Scientist: A histidine stands out on a loop of our target, a bacterial cold-shock protein. What does an antibody Fv need to fit around it?

The target sequence is: MSTGTVKFFSETKGFGFITPSEGKDLFFHVSQIQGHEPRDGDKVEFEVGESQKGPCAINVQVVD

The starting heavy and light chains are: VH: EVQLVQSGAEVKKPGESLKISCKGSGYTFTVYKIGWVRQMPGKGLEWMGMIDNHDSRTLYSEKFKVQVTISADKSISTAYLQWSSLKASDTAMYYCARESYSGRKPKFYWGQGTLVTVSS VL: DIVMTQTPLSLSVTPGQPASISCRSSQSLLGFLGNNHLHWYLQKPGQSPQLLIYEASNRDSGVPDRFSGSGSGTDFTLKISRVEAEDVGVYYCMQSTERPLTFGQGTKVEIK

Backbone model:
């Protein structure tokens, strides 16, 4: 389980990016959101998944 | 068990207002989103928009953005779809659905539908 | 908005015979993880829609194996290997890549 901050999330386009505590920004799709949807700047927990374009975020959950 | 129970059928005249309801049970209402889907008589499914019940943030399909208002009352686990002035073209079946994913599966739970008939 | 186009719009099938429904999208539904954000629903007469196939090819729990989905990108197919009376209804493809969620026009399947 990794942590980071939502760089942005577009409700219309259904994707966003997370700036993790360490490393480069990670893409996520709205289908990976657990529960309510994030806002820009929200703190999140997530898992690092693998895509054809490199690492991404999966099982994304907003935390306090 | 997750259930969405919608208010009963409505027969209205053009120009009247209407607010239909969708009550969720069997889950924590504020954790999930409720979407609304229109089905005109003999036609397919159209996603109208949704409300995130955590913070009442709404997102509308452009087609419906000025036609309806989506809202919720967290204290009674109920989402609403409302019109300020109905038109005959609003005659349709309206479904609510709890929009969520379990893994990558779109685990939507649908209400039973509310038939709205608008005629002069 | 992503436009979803189904063909045919209507099928009349002899019981026990196969059926095939095509769905095409106006843009690729292939997701970042290599999955397709394309799903199939059945709306039986007088009922709410029910999920059949998610991510193009995965059957939902309790869906008979006579239903199969295939395709990727913009071109997808739902097949019923042997149509039964309980399969009657309207079949919809739906994309979940972006909002608004959009459905195909529907394919009505009837027994002749």
């Amino acid at each position: 389980m990794s942590t980071g901050t939502v760089k942005f999330f577009s409700e219309t386009k259904g994707f966003g990016f997370i700036t993790p505590s360490e490393g480069k920004d990670l893409f996520f799709h709205v289908s990976q959101i657990q529960g309510h949807e994030p806002r820009d700047g929200d703190k999140v927990e997530f898992e690092v998944g693998e895509s054809q374009k490199g690492p991404c975020a999966i099982n994304v959950q907003v935390v306090d | 068990e997750v259930q969405l129970v919608q208010s009963g059928a409505e027969v209205k005249k053009p120009g009247e207002s209407l607010k239909i309801s969708c009550k969720g049970s069997g889950y924590t209402f504020t954790v999930y989103k409720i979407g609304w889907v229109r089905q005109m008589p003999g036609k397919g499914l159209e996603w109208m928009g949704m409300i995130d019940n955590h913070d009442s943030r709404t997102l509308y399909s452009e087609k419906f953005k000025v036609q309806v208002t989506i809202s919720a009352d967290k204290s009674i686990s109920t989402a609403y779809l409302q019109w300020s002035s109905l038109k005959a073209s609003d005659t349709a079946m309206y479904y609510c659905a709890r929009e969520s994913y379990s893994g990558r599966k779109p685990k939507f739970y649908w209400g039973q539908g509310t038939l709205v008939t608008v005629s002069s | 908005d992503i436009v979803m186009t189904q063909t045919p719009l209507s099928l009349s099938v002899t019981p026990g015979q196969p059926a095939s429904i095509s769905c095409r999208s106006s843009q690729s539904l292939l997701g970042f993880l290599g999955n397709n954000h394309l799903h199939w629903y059945l709306q039986k007469p007088g009922q709410s829609p029910q999920l059949l196939i998610y991510e193009a090819s995965n059957r939902d729990s309790g869906v008979p194996d006579r239903f199969s989905g295939s395709g990727s990108g913009t071109d997808f197919t739902l097949k019923i290997s042997r149509v039964e009376a309980e399969d009657v209804g309207v079949y919809y493809c739906m994309q979940s890549t972006e909002r608004p969620l959009t459905f195909g026009q529907g394919t009505k399947v009837e027994i002749k």

Colleague: Computation decides whether each replacement helps, hurts or leaves binding alone, and the structures too are predicted, not measured. That histidine is target H36, with numbering sequential along each chain instead of following an antibody scheme. Each mutant is built on the best design so far, the incumbent, and compared with it.

Scientist: Take heavy R57Y. The arginine forms a salt bridge with target E11 and lies against the like-charged R39.

Colleague: It ranks far lower, and no reliable pose emerges. A rigid, neutral ring may be a poor substitute for a flexible, positive side chain near the target's acidic residues.

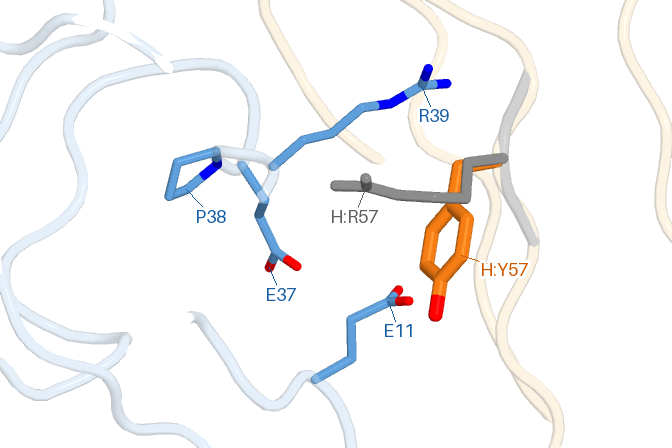
Heavy R57Y is laid onto the earlier pose near target E11, E37 and R39, with the old side chain gray, the new one orange and target residues blue. Throughout, dashed lines are the polar contacts of just the one model drawn; the text follows the consensus of the predictions, so the two can differ.

Scientist: What about heavy D52L? The aspartate rests against target H36 and hydrogen-bonds to the backbone of E37.

Colleague: This mutant also ranks far lower, with its placement uncertain. Leucine's side chain cannot make that hydrogen bond, which may be part of the cost.

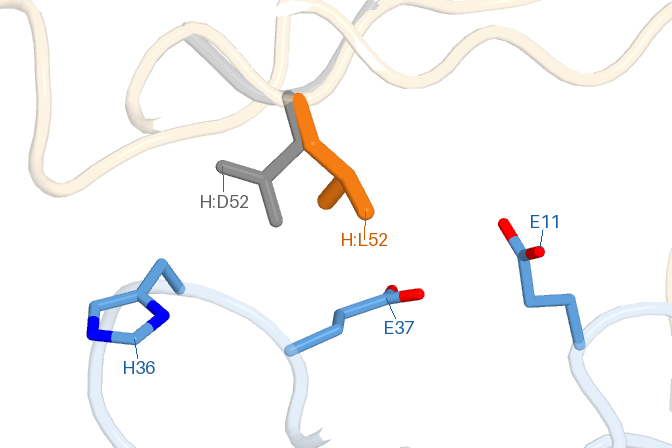
Heavy D52L is overlaid on the earlier pose beside target H36 and E37.

Scientist: Light F32 nestles among target F27, S51, K53 and C56. How does light F32H fare?

Colleague: Far lower than the incumbent, without a dependable pose. Histidine is smaller and more polar, and this patch probably prefers a larger hydrophobic ring.

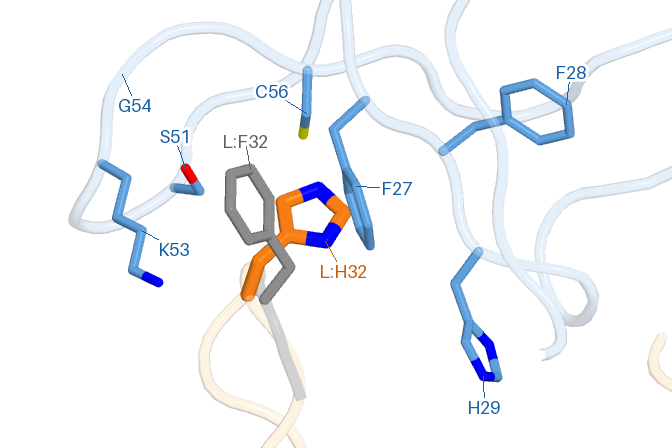
Light F32H is overlaid on the earlier pose among target F27, S51, K53 and C56.

Scientist: Back at the aspartate beside target H36 and E37, what does heavy D52E do?

Colleague: It ranks lower. The glutamate forms a salt bridge with target R39, and the antibody sits differently. The charge is retained, so the extra length seems not to fit the original arrangement.

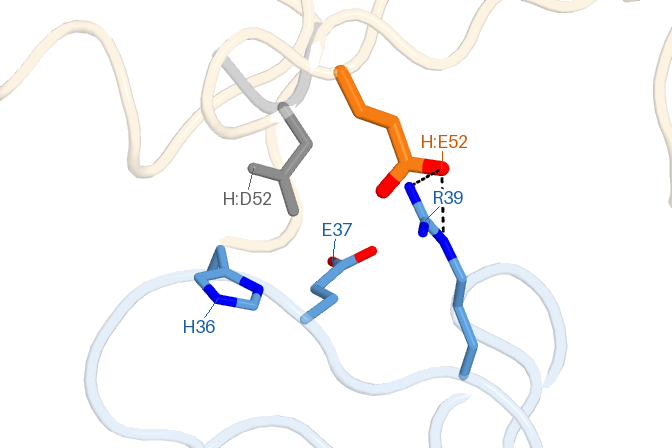
Heavy D52E is shown with target H36, E37 and R39.

Scientist: And heavy D52N, against those same target residues, H36 and E37?

Colleague: That ranks far lower and yields no trustworthy pose. Asparagine keeps the size but drops the charge. Taken with leucine and glutamate, it suggests that this position needs both a carboxylate and a short reach.

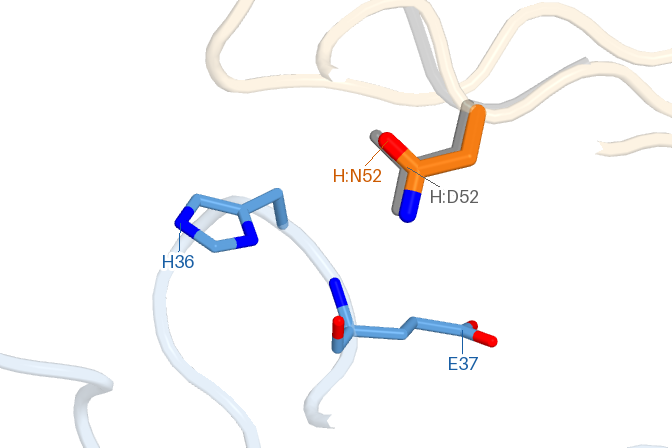
Heavy D52N is laid onto the earlier pose next to target H36 and E37.

Scientist: Consider heavy V31N + light T97L. The valine makes a backbone-to-backbone hydrogen bond with target H36, and the threonine's backbone bonds to target H29.

Colleague: The pair ranks higher and becomes the incumbent. Those bonds persist, and heavy D52 now lies near the like-charged target E37. The contacts don't explain the gain, and neither replacement can be credited alone.

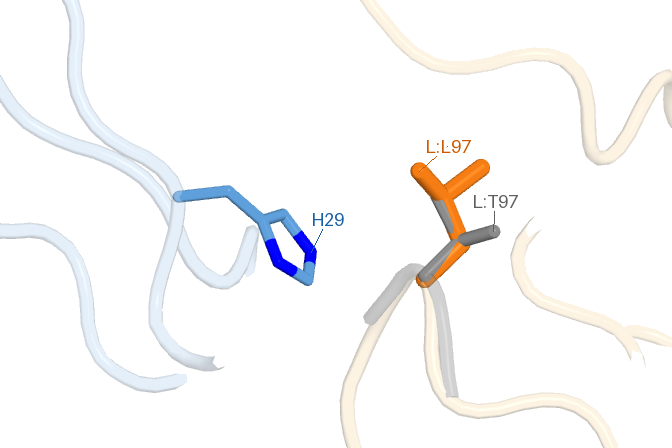
Light T97L is shown beside target H29.

Scientist: How about heavy M50G + H54Q? The methionine only grazes target E37, while the histidine leans on target H36.

Colleague: Together they rank lower. The glycine makes no lasting contact, and the glutamine packs against target H36 and hydrogen-bonds to it. Light L33 reaches target Q32, but heavy D52 loses its hold on target H36 and E37, and heavy Y32 leaves target G35. Those losses may outweigh the new bond.

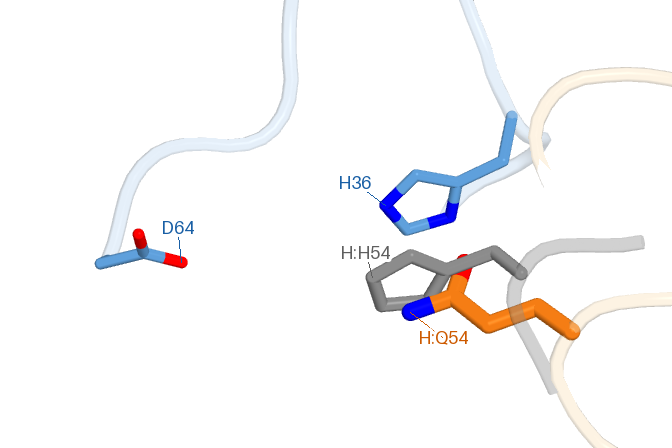
Heavy H54Q is shown with target H36 and D64.

Scientist: Heavy Y32 lies against target G35, and light H37 against target H29. What comes of heavy Y32W + light H37Y?

Colleague: It ranks about level, so the incumbent stays. Both new rings keep the old partners. Target S51 passes from light F32 to light L33, and heavy R57 loses its salt bridge to target E11. The larger rings appear tolerated, at least together.

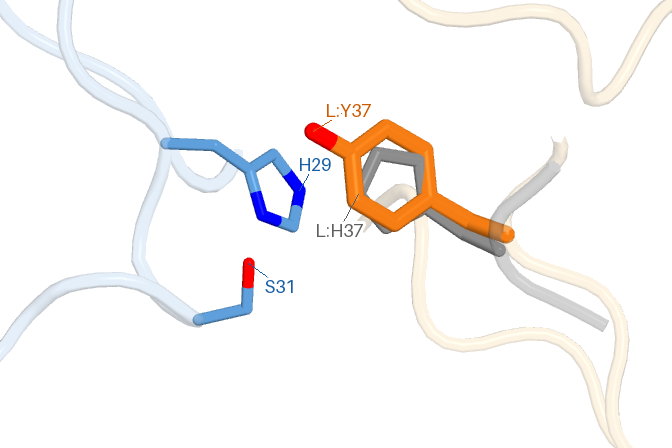
Light H37Y is shown with target H29 and S31.

Scientist: Now take heavy L59Y + light H37L. The leucine touches target E11, and the histidine touches target H29.

Colleague: The ranking is far lower. The tyrosine only brushes target E11 and T12, and the new leucine scarcely meets target H29 and S31. Light F32 loses target K53, light E98 its salt bridge to target K13, and light R99 its backbone bond to target T12. The light chain's modelled grip seems to loosen, though either replacement could be responsible.

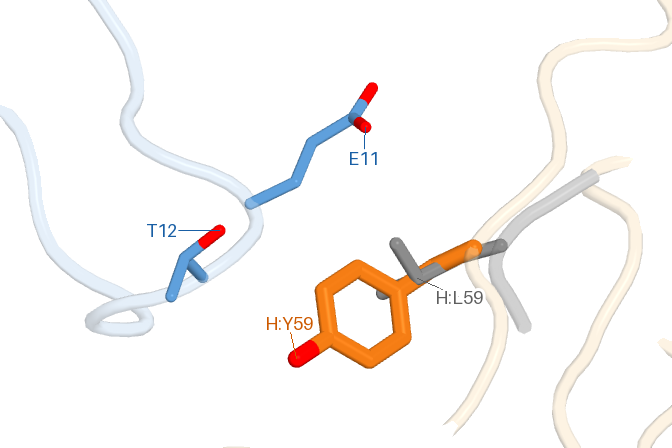
Heavy L59Y is shown near target E11 and T12.

Scientist: What of heavy T30Y + H54N? The threonine skims target H36, and the histidine packs against it.

Colleague: This pair ranks far lower. The tyrosine finds no stable partner, the asparagine still meets target H36, and light L33 picks up target S51. Such modest contact changes leave the drop unexplained.

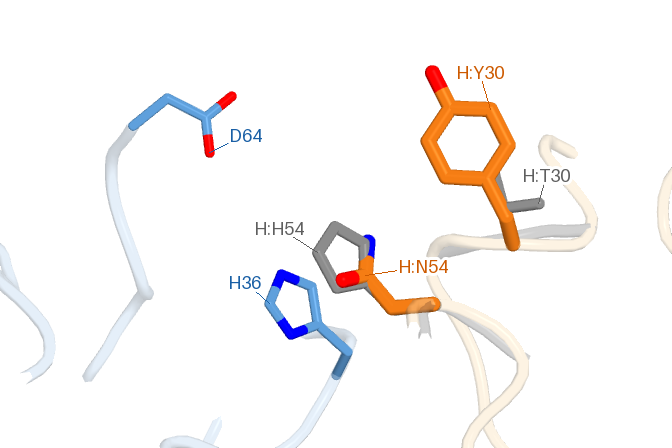
Heavy T30Y + H54N is shown with target H36 and D64.

Scientist: And heavy L59Y alone, replacing the leucine that rests on target E11?

Colleague: It ranks far lower, even though the tyrosine packs against target E11 and T12 and hydrogen-bonds to T12. Perhaps the ring is too bulky here. This replacement is enough to cause a large drop, so the effect of light H37L remains unknown.

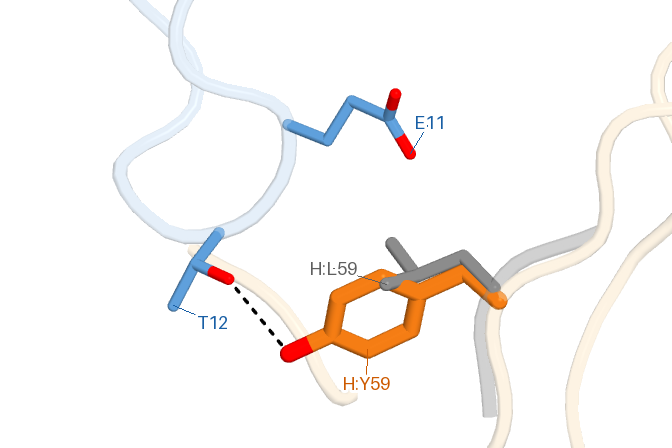
Heavy L59Y is shown on its own with target E11 and T12.

Scientist: Consider heavy Y32A + light F32Y. The heavy tyrosine covers target G35, and the light phenylalanine currently contacts target F27, S51 and K53.

Colleague: The mutant falls far lower in rank. It cannot be placed with confidence, so there are no contacts to show which replacement matters.

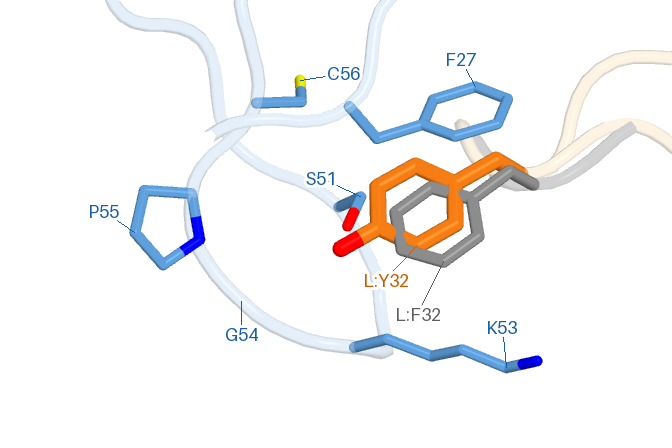
Light F32Y is overlaid on the earlier pose among target F27, S51, K53 and C56.

Scientist: What does light F32Y do by itself at that patch of target F27, S51 and K53?

Colleague: It roughly ties with the incumbent and isn't kept. Tyrosine retains target F27 and K53, though not S51, so the six-membered ring seems to be what counts. The previous drop points to heavy Y32A or to the combination.

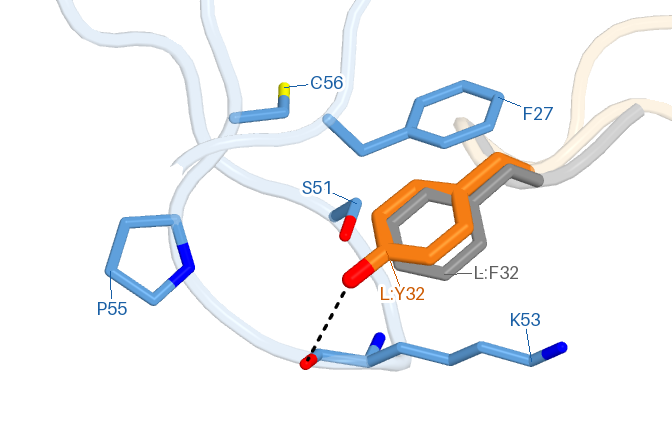
Light F32Y is shown with target F27, S51 and K53.

Scientist: Then what about heavy Y32S, again replacing the ring on target G35?

Colleague: It ranks higher and is carried forward. The serine has no persistent target contact, but neighbouring heavy N31 now packs on target G35 and bonds to the H36 backbone through its side chain instead of its own backbone. Light L33 also gains target Q32. A small polar residue may let the heavy loop settle differently, in a way alanine perhaps does not.

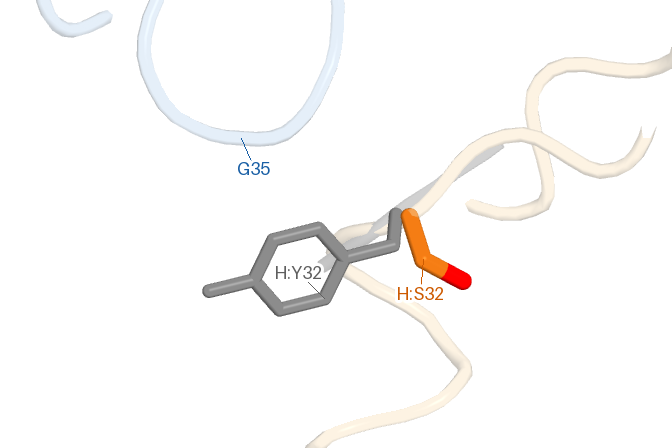
Heavy Y32S is shown beside target G35.

Scientist: How does heavy D52E fare on this incumbent? The aspartate still touches target H36 and bonds to the backbone of E37, close to that residue's negative charge.

Colleague: Here it ranks far lower, with no convincing pose. Glutamate has now lost ground in both backgrounds, which supports the inference that it is too long.

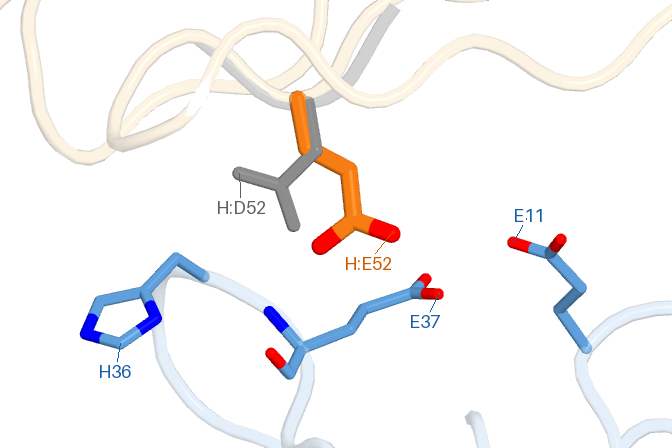
Heavy D52E is laid onto the earlier pose near target E11, H36 and E37.

Scientist: Heavy R104, in CDR-H3, has no consistent contact with the target. What happens with heavy R104G?

Colleague: The mutant ranks higher and takes over as incumbent. The glycine forms a backbone-to-backbone hydrogen bond with target S31, while light L33 lets go of target Q32. Glycine's small size and flexibility probably let the main chain approach.

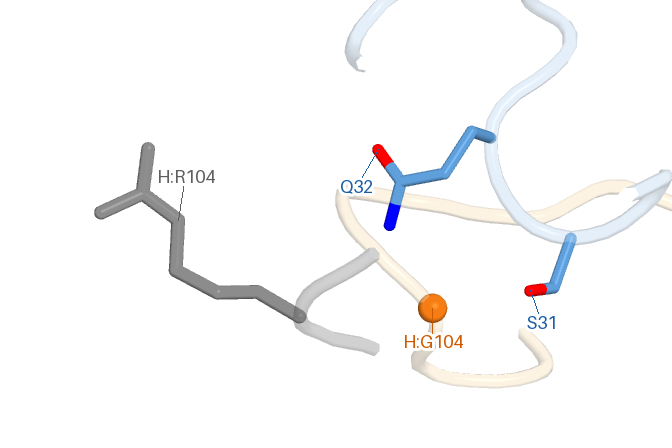
Heavy R104G is shown near target S31 and Q32, with the old binder laid onto the new pose.

Scientist: And heavy G103N next door? That glycine lightly brushes target S31, Q32 and N59.

Colleague: The rank is essentially unchanged, and the incumbent stands. Asparagine brushes the same residues just as lightly, suggesting room for a side chain but little for this one to hold.

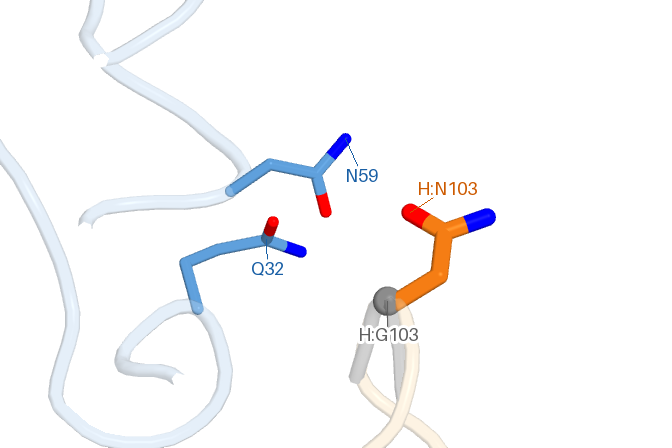
Heavy G103N is shown with target Q32 and N59.

Scientist: What about heavy N31D + H54Y? The asparagine packs on target G35 and bonds to the H36 backbone, and the histidine rests against target H36.

Colleague: It ranks lower. The aspartate keeps the asparagine's contacts and adds a hydrogen bond to target H36, where the tyrosine also packs. Heavy R57, however, loses a bond to the backbone of target P38. That may contribute, but the two replacements cannot be separated.

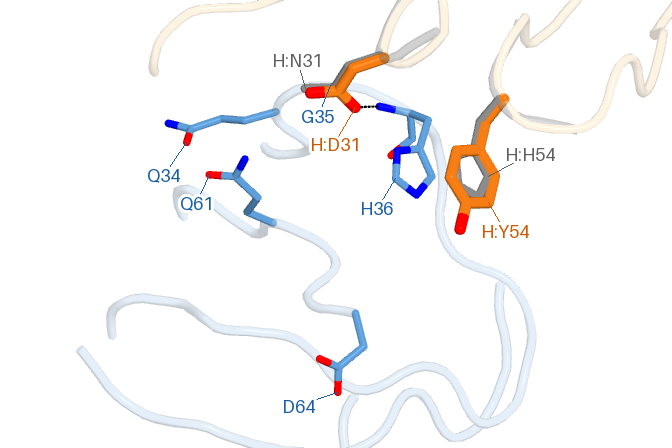
Heavy N31D + H54Y is shown with target Q34, G35, H36, Q61 and D64.

Scientist: Which design comes out best overall?

Colleague: The one carrying heavy V31N + Y32S + R104G and light T97L. It ranks far higher than the start, and its interface is predicted with confidence.

Its sequences are: VH: EVQLVQSGAEVKKPGESLKISCKGSGYTFTNSKIGWVRQMPGKGLEWMGMIDNHDSRTLYSEKFKVQVTISADKSISTAYLQWSSLKASDTAMYYCARESYSGGKPKFYWGQGTLVTVSS VL: DIVMTQTPLSLSVTPGQPASISCRSSQSLLGFLGNNHLHWYLQKPGQSPQLLIYEASNRDSGVPDRFSGSGSGTDFTLKISRVEAEDVGVYYCMQSLERPLTFGQGTKVEIK

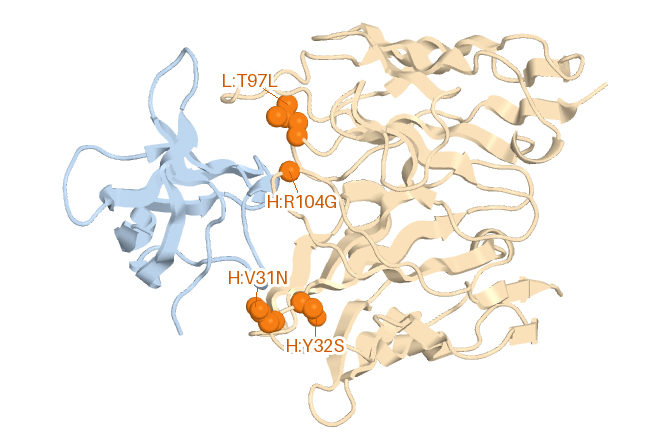
The whole final complex is shown with the target pale blue, the binder pale orange and the side chains that differ from the start as orange spheres.

Scientist: So what does this target want from a binder?

Colleague: Along the target loop from G35 to R39, the predictions favor a close polar fit. Heavy D52 supplies a short carboxylate, heavy N31 bonds to the backbone, and heavy H54 lies against target H36. Heavy K33 and light R99 pair their positive charges with target E37, heavy D55 pairs with target R39, and heavy R57 reaches the loop's backbone. Nearby, light E98 pairs with target K13, and heavy L59 covers target E11 and T12.

Elsewhere they favor phenylalanine or tyrosine at light 32 against target F27 and K53, with light H37 and the backbone of light L97 meeting target H29. Small residues can help: serine at heavy 32, and glycine at heavy 104, which joins heavy Y101 at target S31.

They disfavor lengthening or neutralizing heavy D52, tyrosine at heavy 57 or 59, and histidine at light 32. Replacing heavy H54 also looks risky, though it only ever changes alongside another residue. An added hydrogen bond is no guarantee of better predicted binding, since several mutants gain one and still rank lower.